A phenylalanine on a helix lined with glutamates is the most distinctive residue of this site, which lies on a bacterial polymerase beta nucleotidyltransferase domain-containing protein. The binder is a nanobody. All structures and binding effects here, however believable, are computed rather than measured.

Target: MELKYYPADKLKEEILKILNKYLDLSKYKVFFFGSRVYGNFDDRGDVDVGIEGPEIPVEIKFKIEEELENLPILYKIDFVDFNNVDEDFKKIAKKKVEYIN

Starting nanobody: EVQLVESGGGLVQPGGSLRLSCAASGFTSNIRKMGWFRQAPGQEREFVALIRWKYGSTDYSDSARGRFTISRDNAKNTVYLQMNSLKPEDTGVYFCAAGDKSGSVYRSFYRYWGQGTQVTVSS

Backbone model:
């Protein structure tokens, strides 16, 4: 994945730092997906981050989303819990992902 | 300006079902989520359910999980709440809300609100 206005490795580290505050990341798969992974993207579009693993309490998920929203970057991060999407979407989206943990 | 109009409220017996609708007009590409909150008399407005617009991912309060289903019709900019197995404690005014930030239970993350629709669960 490439970002025009921000180092992708730095963004990856910031995302993982936030997630690690609330989750034992050894139990989760965290990955980029969507148009930026597929190579057909508008650089001003969102950065799509997926997570799979044990159920995340709703309150914890929202604290994570709040911290991601507050990152001082131009990109908006869509944080998607793959336990809470339909199976057809999950199968399509996971055909091409870039794991970050 | 985004405007939200709820419908589908009413009086129902315990164990019954209702389907709420929320039609959005003036919907913009900046809206990232829609959701439902409810308020019983003398209580604060509480989160019920949300749907994130881009990929349709959903979240529910503990009281709604397993009984309520949030869904959407992108062509109509409409969100639905199917409420099954209703209990007297589900009684309250149900508000549709929309926001331009990623998901949250906090009402401060929702910029636009409907006027509410009354749901009463009573024998």
């Amino acid at each position: 994945m490439e970002l025009k206005y921000y180092p992708a490795d730095k963004l990856k580290e910031e995302i993982l730092k936030i997630l690690n505050k609330y989750l034992d990341l050894s139990k989760y798969k965290v990955f980029f997906f969507g148009s930026r992974v597929y190579g057909n993207f508008d650089d001003r579009g969102d950065v799509d981050v997926g997570i799979e693993g044990p159920e995340i309490p709703v309150e914890i998920k929202f604290k994570i989303e709040e911290e991601l929203e507050n990152l001082p970057i131009l990109y908006k991060i869509d944080f998607v819990d793959f336990n809470n999407v339909d199976e057809d979407f999950k199968k399509i989206a996971k055909k091409k992902v870039e794991y970050i943990n | 300006e985004v405007q939200l109009v709820e419908s589908g409220g009413g009086l129902v017996q315990p164990g019954g079902s209702l389907r709420l609708s929320c039609a959005a007009s003036g919907f913009t590409s900046n809206i990232r989520k829609m959701g439902w909150f409810r308020q019983a008399p003398g209580q604060e407005r509480e989160f019920v359910a949300l749907i994130r617009w881009k990929y349709g991912s959903t979240d529910y309060s503990d009281s709604a999980r397993g009984r309520f289903t949030i869904s959407r019709d992108n062509a109509k900019n409409t969100v639905y709440l199917q409420m099954n197995s209703l209990k007297p404690e589900d009684t309250g005014v149900y508000f549709c809300a929309a926001g331009d930030k990623s998901g949250s239970v906090y009402r401060s993350f929702y910029r636009y609100w409907g006027q509410g629709t009354q749901v009463t669960v009573s024998s």

Numbering is sequential along each chain, with no antibody scheme applied. The helix phenylalanine, target Phe62, initially meets binder Phe47, Leu50, Asp59 and Val105. Each variant is built on the working design, the best so far, and compared with it.

## Variant 1

Q: Binder Tyr55, in CDR2, lies against target Phe33, Val80 and Phe89 and hydrogen-bonds to Asp48. In CDR3, Asp100 has no lasting contact and Val105 touches target Phe62. What does Y55D+D100Y+V105P do?

A: It is predicted to impair binding greatly and is dropped. No reliable pose emerges. A plausible cause is the exchange of an aromatic ring for a negative charge beside target Asp48, though no substitution is isolated.

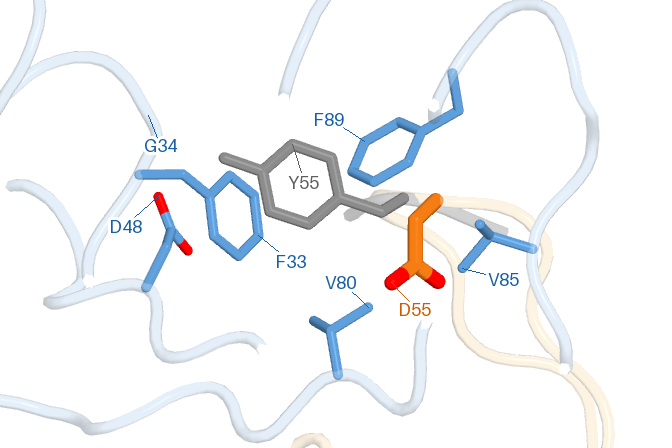
Y55D near target Phe33, Asp48 and Phe89, with the old side chain gray, the new one orange and target residues blue. The close-ups each come from a single predicted structure, whose polar contacts are dashed; the text goes by what most predictions agree on, which may be fewer bonds.

## Variant 2

Q: Y55F removes only the hydroxyl of binder Tyr55, the hydrogen-bond partner of target Asp48. Does it matter?

A: Predicted binding is about the same, and the working design keeps Tyr55. Phe55 retains the packing and also touches target Asp78, suggesting that the ring matters more than the hydroxyl.

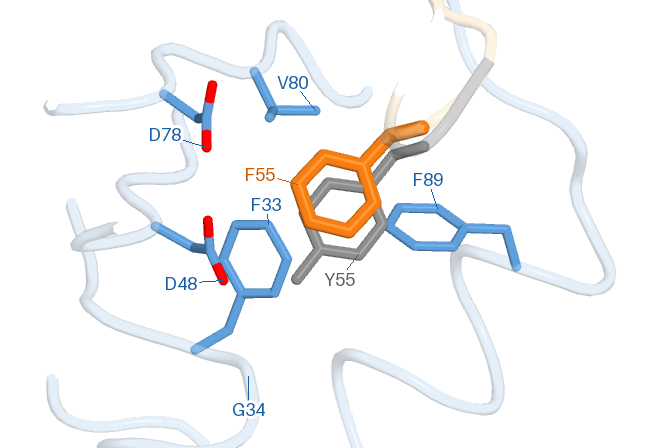
Y55F among target Phe33, Asp48, Asp78, Val80 and Phe89.

## Variant 3

Q: Binder Lys54 forms salt bridges with target Asp46, Asp48 and Asp78. Binder Tyr55 covers the neighboring hydrophobic patch, and Ser104 grazes target Phe62 and Glu65. How does K54E+Y55K+S104K fare?

A: It is a far poorer predicted binder and is set aside. Its placement is uncertain, but Glu54 would probably repel the aspartates, and Lys55 offers the patch no ring.

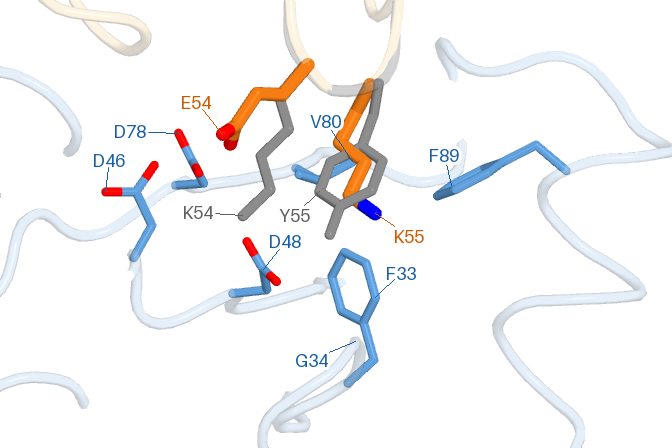
Overlay of K54E+Y55K by target Phe33, Asp46, Asp48 and Asp78.

## Variant 4

Q: R32L+Y55F+S57H alters binder Tyr55 again, along with CDR1 Arg32, paired with target Asp46 and Asp78, and Ser57, which brushes target Asn84 and Val85. What follows?

A: The modelled interface deteriorates severely, so nothing is kept. There is no dependable pose. Since Y55F alone is tolerated, the lost arginine charge or the bulkier residue 57 is the likelier cause.

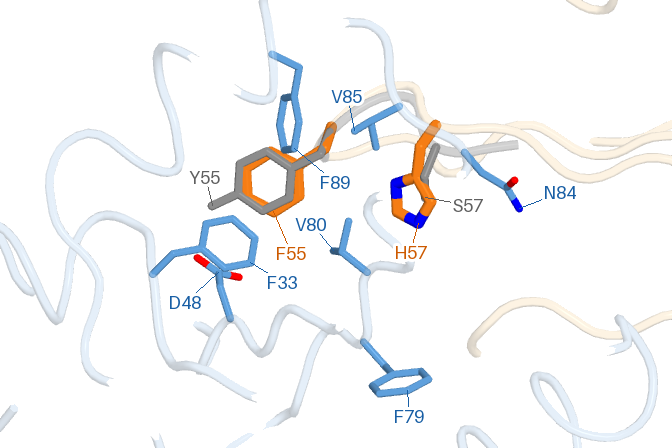
Y55F+S57H beside target Phe33, Asp48, Asn84 and Val85.

## Variant 5

Q: In the binder's CDR3, Gly103 skims target Phe62 and Glu65, while Phe109 rests on target Glu66. What comes of G103Y+F109A?

A: The predicted effect is neutral, and the working design stands. Tyr103 lies against target Glu65 and Phe79 and hydrogen-bonds to the latter's backbone, while Ala109 loses contact. A gain and a loss may cancel.

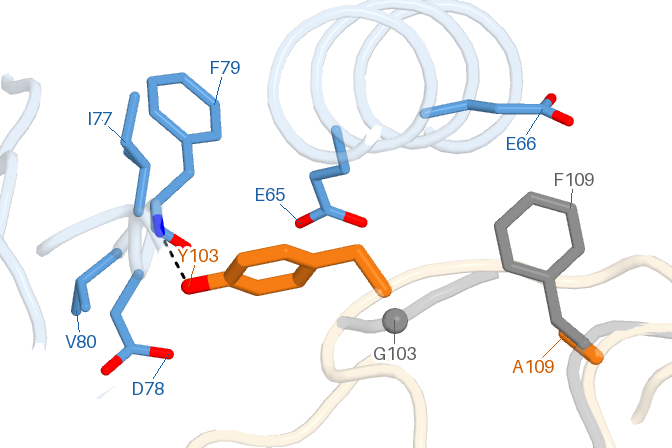
G103Y+F109A with target Glu65, Glu66 and Phe79.

## Variant 6

Q: Binder Thr58 hydrogen-bonds through its backbone to target Asn84. Binder Asp59 forms a salt bridge with target Lys61 and also contacts Phe62 and Asn84. What does T58Q+D59N do?

A: The pair is expected to hurt badly and is discarded. The binder cannot be placed reliably. Asparagine has aspartate's shape without its charge, so losing the salt bridge is a reasonable explanation, although Gln58 may contribute.

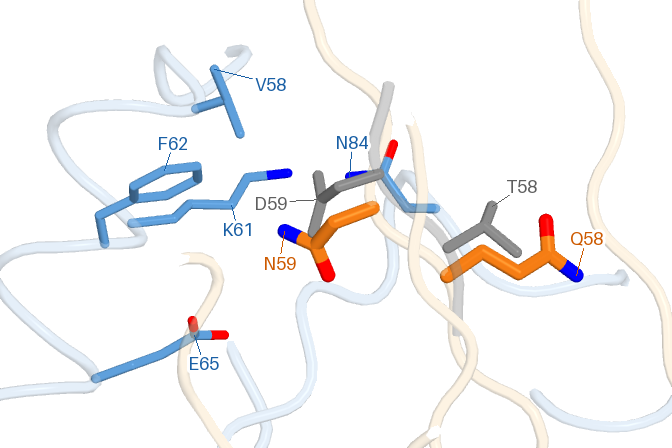
T58Q+D59N near target Lys61, Phe62 and Asn84.

## Variant 7

Q: F109Y adds a hydroxyl to the binder ring resting on target Glu66. What is the effect?

A: The modelled interface improves, and this becomes the working design. Tyr109 keeps the packing and hydrogen-bonds to Glu66, whose carboxylate is a good acceptor. That bond apparently outweighs the packing lost between binder Asp59 and target Phe62, and between binder Lys101 and target Glu69.

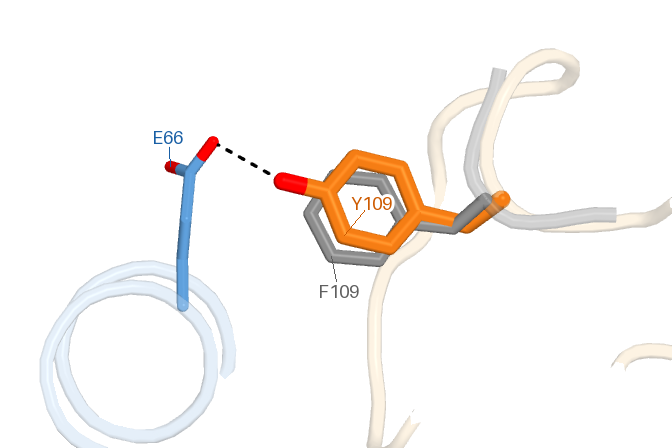
F109Y beside target Glu66.

## Variant 8

Q: D59Y+G103F puts rings at binder Asp59, the partner of target Lys61, and at Gly103, lightly touching target Phe62 and Glu65. How does it compare?

A: The predicted effect is strongly negative, and neither substitution is retained. No credible pose is found. The missing salt bridge, the added bulk or both could be responsible.

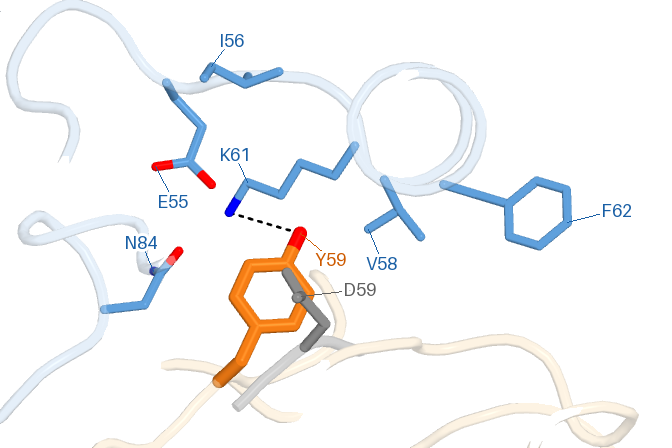
D59Y near target Val58, Lys61, Phe62 and Asn84.

## Variant 9

Q: Binder Lys33 in CDR1 and Arg111 in CDR3 have no stable contacts, while Val105 meets target Phe62. What about K33R+V105P+R111Y?

A: Predicted binding hardly changes, so the working design stays. Arg33 gains a salt bridge to target Glu65 and Pro105 still meets Phe62. An added contact need not bring a net benefit.

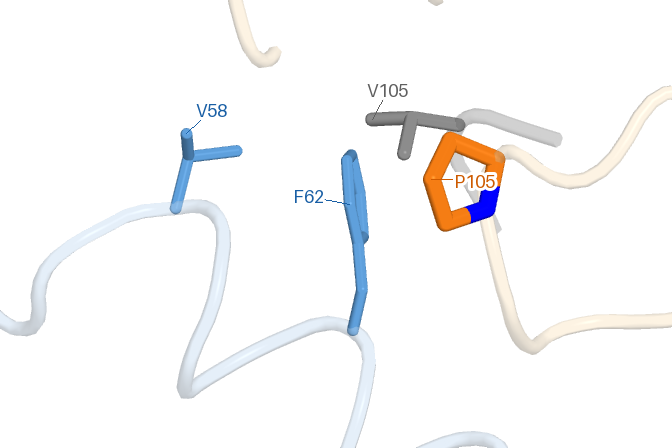
V105P against target Val58 and Phe62.

## Variant 10

Q: G103Y now comes alone, replacing the binder glycine that skims target Phe62 and Glu65. What happens?

A: This is a much poorer predicted binder and is not kept. No trustworthy pose is available to explain why. The same substitution is tolerated alongside Ala109 in variant 5, so its effect seems to depend on the rest of CDR3.

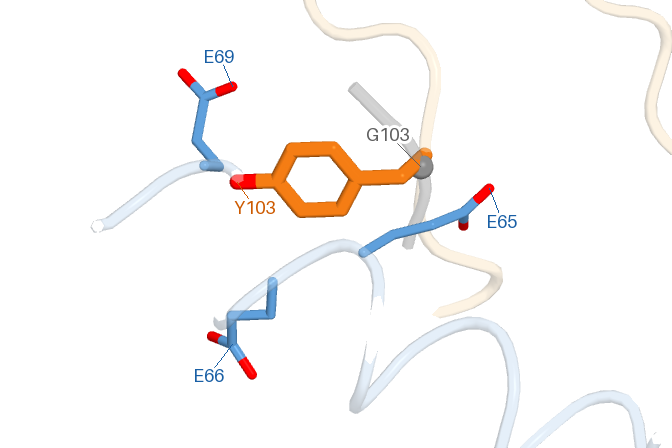
G103Y near target Glu65, Glu66 and Glu69.

## Variant 11

Q: G103Y+R111D replaces that lightly touching glycine and reverses the charge of binder Arg111, which has no regular target partner. What results?

A: The pair is predicted to improve binding and enters the working design. Tyr103 hydrogen-bonds to target Asp46 and lies along Lys76, Ile77 and Asp78, while binder Lys54 loses its bridge to Asp46. Only Asp111 separates this from variant 10, yet it makes no steady contact. It may act indirectly, through loop shape or overall charge.

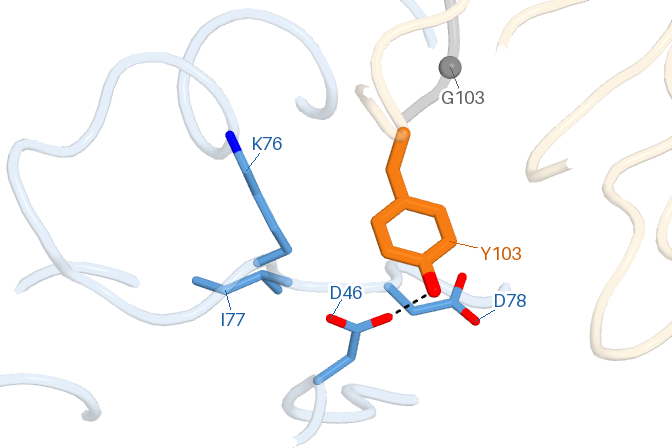
Overlay of G103Y by target Asp46, Lys76, Ile77 and Asp78.

## Variant 12

Q: Binder Ser104 now touches target Glu69, Val105 touches target Phe62, and Ser108 has no persistent partner. How does S104G+V105F+S108N fare?

A: It is a better predicted binder and is carried forward. The pose shifts, with Phe105 spreading across target Val58, Glu59 and Phe62. Binder Lys54 bridges to target Asp46 again, while binder Arg32 loses that partner and framework Phe47 and Leu50 leave Phe62.

The larger ring probably covers the helix better. Still, Gly104, which only grazes Phe62, and Asn108, without steady contact, could help by reshaping the loop.

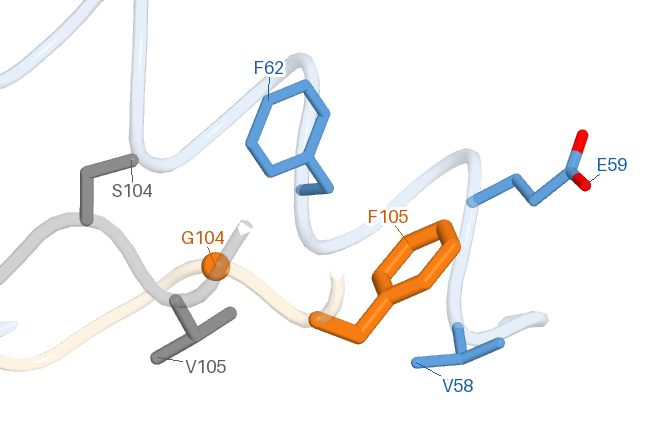
Overlay of S104G+V105F by target Val58, Glu59 and Phe62.

## Variant 13

Q: Y55F+S57N+Y106F changes binder Tyr55 at the patch by target Asp48, Ser57 near target Asn84 and Val85, and Tyr106, now on target Phe62. What is the result?

A: The modelled interface deteriorates sharply, and the variant is dropped. Phe55 keeps its packing without the hydrogen bond, Asn57 touches target Val80, and Phe106 disengages. Binder Tyr109 also leaves Phe62. Poorer coverage of that ring may matter, but so may the larger residue 57.

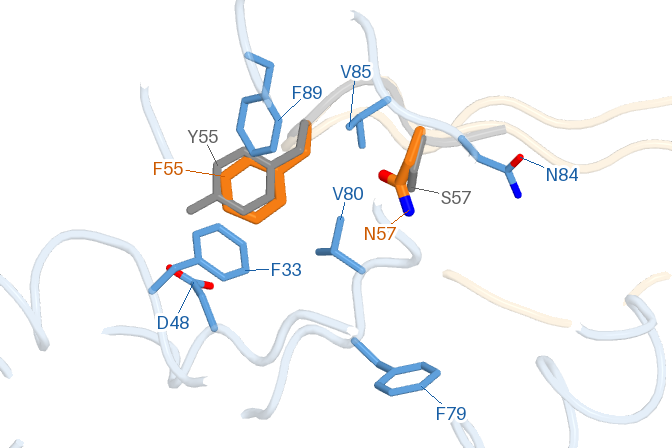
Y55F+S57N among target Phe33, Asp48, Val80 and Asn84.

## Variant 14

Q: S57T adds a methyl group to binder Ser57, at the edge of target Asn84 and Val85. Does it register?

A: It is expected to hurt, so serine stays. Thr57 presses against Asn84, and binder Thr58 loses its backbone-to-backbone hydrogen bond to that residue. Extra bulk probably displaces this stretch of CDR2, and a new salt bridge from binder Lys101 to target Glu69 does not compensate.

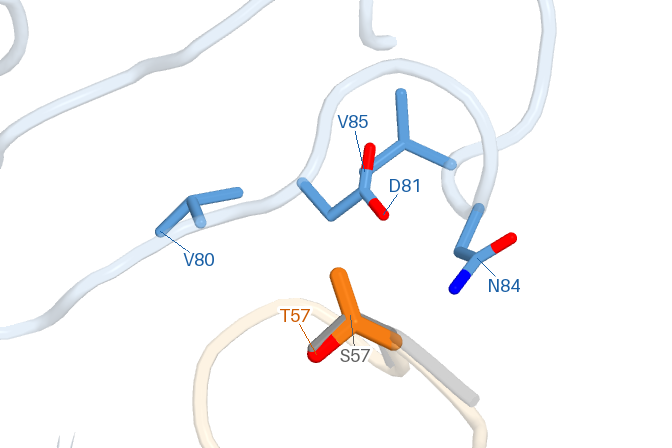
S57T beside target Val80, Asn84 and Val85.

## Variant 15

Q: Binder Lys54 pairs with the target's aspartate cluster, Gly56 brushes target Asn84, and Asp59 touches target Val58 and bridges to Lys61. What does K54N+G56H+D59Y do?

A: It is predicted to impair binding severely and is set aside. No convincing pose remains, plausibly because salt bridges vanish at both 54 and 59. The role of His56 cannot be separated.

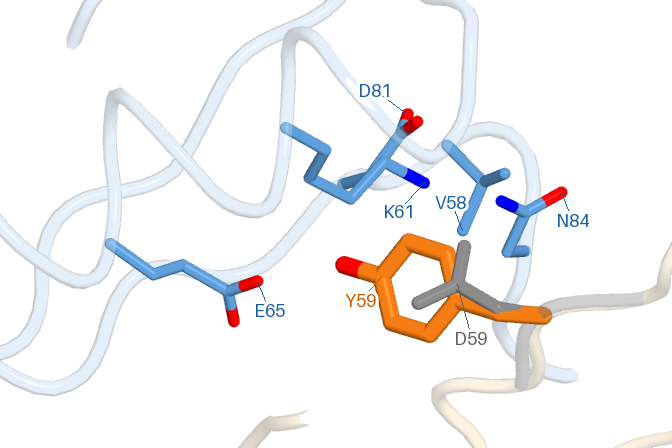
Overlay of D59Y by target Val58, Lys61 and Asn84.

## Variant 16

Q: K54H+D59Y replaces the same binder partners of the target's aspartates and Lys61, leaving Gly56 alone. How does it compare with the working design?

A: The predicted effect is heavily negative, and the pair is discarded. The pose is again unresolved, even without His56. Histidine is shorter than lysine and mostly neutral, so it probably suits the acidic cluster poorly, though Tyr59 may share the blame.

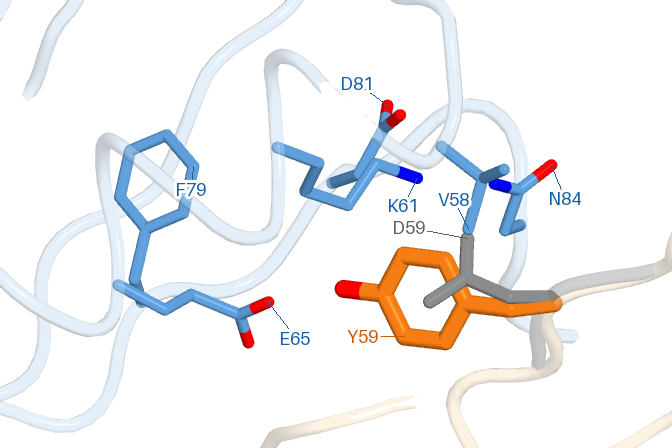
Overlay of D59Y near target Lys61, Glu65 and Asp81.

## Variant 17

Q: Binder Asp59 pairs with target Lys61 close to Glu65, and Tyr103 now lies across target Phe62, Glu65, Glu66 and Glu69. What follows from D59E+Y103N?

A: A far poorer predicted binder results, and it is not adopted. Binder Glu59 keeps the salt bridge but also approaches the like charge of target Asp81. Asn103 hydrogen-bonds to the backbone of target Ile77 and Phe79 while giving up most of the helix, and binder Lys54 loses target Asp46 and Asp78. The new bonds seemingly cannot repay these losses.

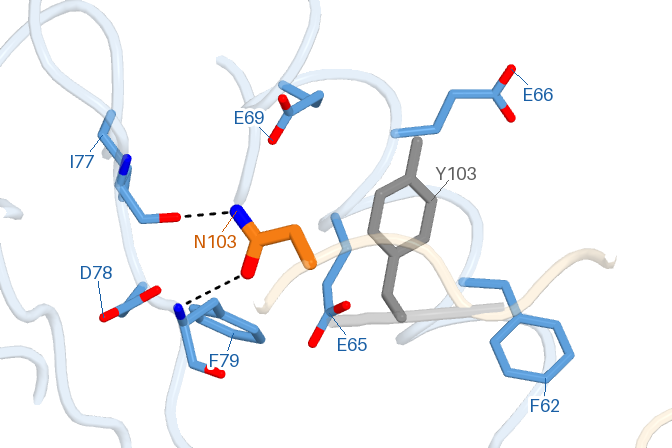
Y103N with target Phe62, Glu65, Ile77 and Phe79.

## Variant 18

Q: Binder Lys101 scarcely reaches target Glu69, Phe105 covers target Val58, Glu59 and Phe62, and Tyr109 touches target Phe62 and bonds to Glu66. What about K101R+F105Y+Y109L?

A: The set is expected to hurt greatly, and the working design is unchanged. Arg101 and Leu109 make no lasting contact, Tyr105 keeps only Phe62, and binder Tyr103 and Tyr106 leave that ring. The aromatic residues of CDR3 appear to depend on one another for placement.

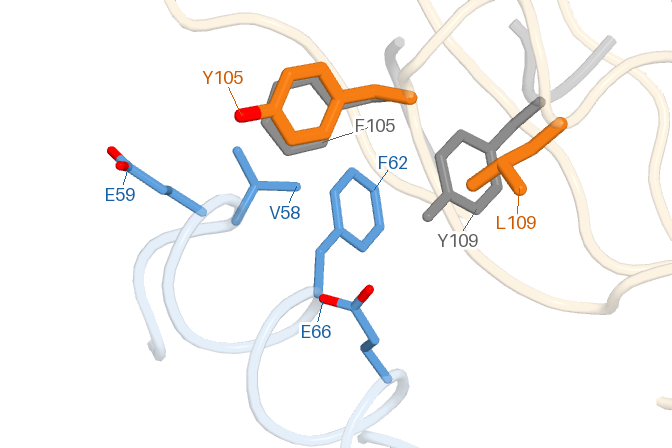
F105Y+Y109L near target Val58, Glu59, Phe62 and Glu66.

## Variant 19

Q: T58S+D59E+Y109A changes binder Thr58, bonded to target Asn84, Asp59, paired with target Lys61, and Tyr109, on target Phe62 and Glu66. What happens?

A: The modelled interface deteriorates markedly, and the variant is dropped. Binder Ser58 and Glu59 preserve the backbone pairing and salt bridge, but Ala109 loses contact and Tyr106 leaves target Phe62. Losing Tyr109 is a likely contributor, though it is not isolated.

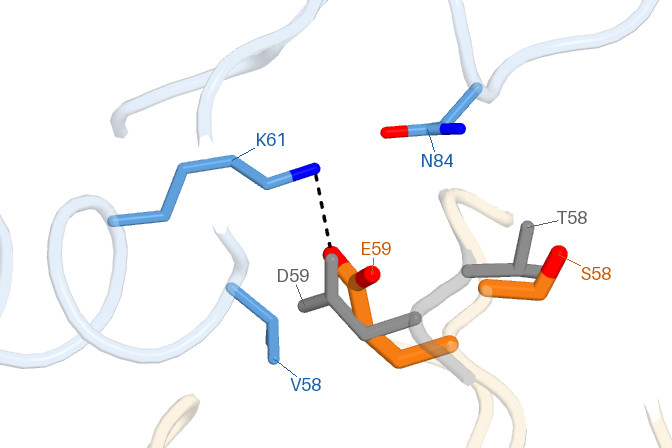
T58S+D59E beside target Val58, Lys61 and Asn84.

## What the target wants

The best design is variant 12, carrying G103Y+S104G+V105F+S108N+F109Y+R111D. It is a far better predicted binder than the start, with moderate confidence in its modelled interface.

Final sequence: EVQLVESGGGLVQPGGSLRLSCAASGFTSNIRKMGWFRQAPGQEREFVALIRWKYGSTDYSDSARGRFTISRDNAKNTVYLQMNSLKPEDTGVYFCAAGDKSYGFYRNYYDYWGQGTQVTVSS

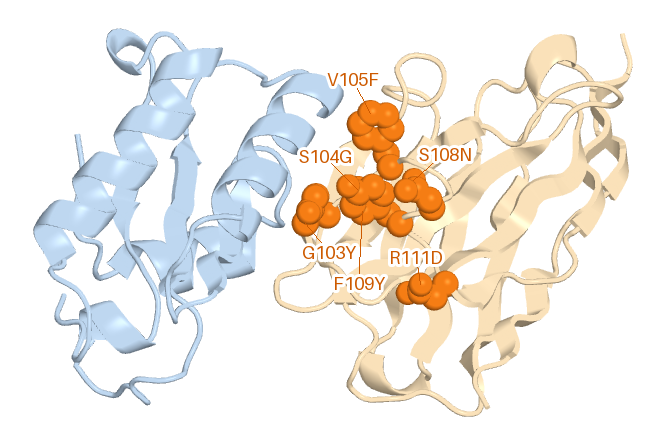
The whole final complex, with the target pale blue, the binder pale orange and side chains that differ from the start as orange spheres.

On the target helix, the predictions favor aromatic side chains around Phe62, supplied by binder Tyr103, Phe105, Tyr106 and Tyr109. The clearest single gain is tyrosine at 109, which hydrogen-bonds to target Glu66. Tyr103 comes with a predicted gain only when Asp111 accompanies it.

In CDR2, they favor Lys54 facing the target's aspartates, a ring at 55 against target Phe33, Val80 and Phe89, and a small Ser57 that lets the Thr58 backbone pair with target Asn84. Asp59 opposite target Lys61 also looks worth keeping, although it is never changed alone. Binder Arg52 and framework Arg65 add salt bridges to target Glu65 and Glu55, respectively.

The predictions argue against removing the charges at binder 54 and 59, placing a charge at 55, enlarging 57, or stripping rings from the assembled CDR3 cluster. Apart from S57T, these warnings rest on combined substitutions, so the cost of each one alone remains uncertain.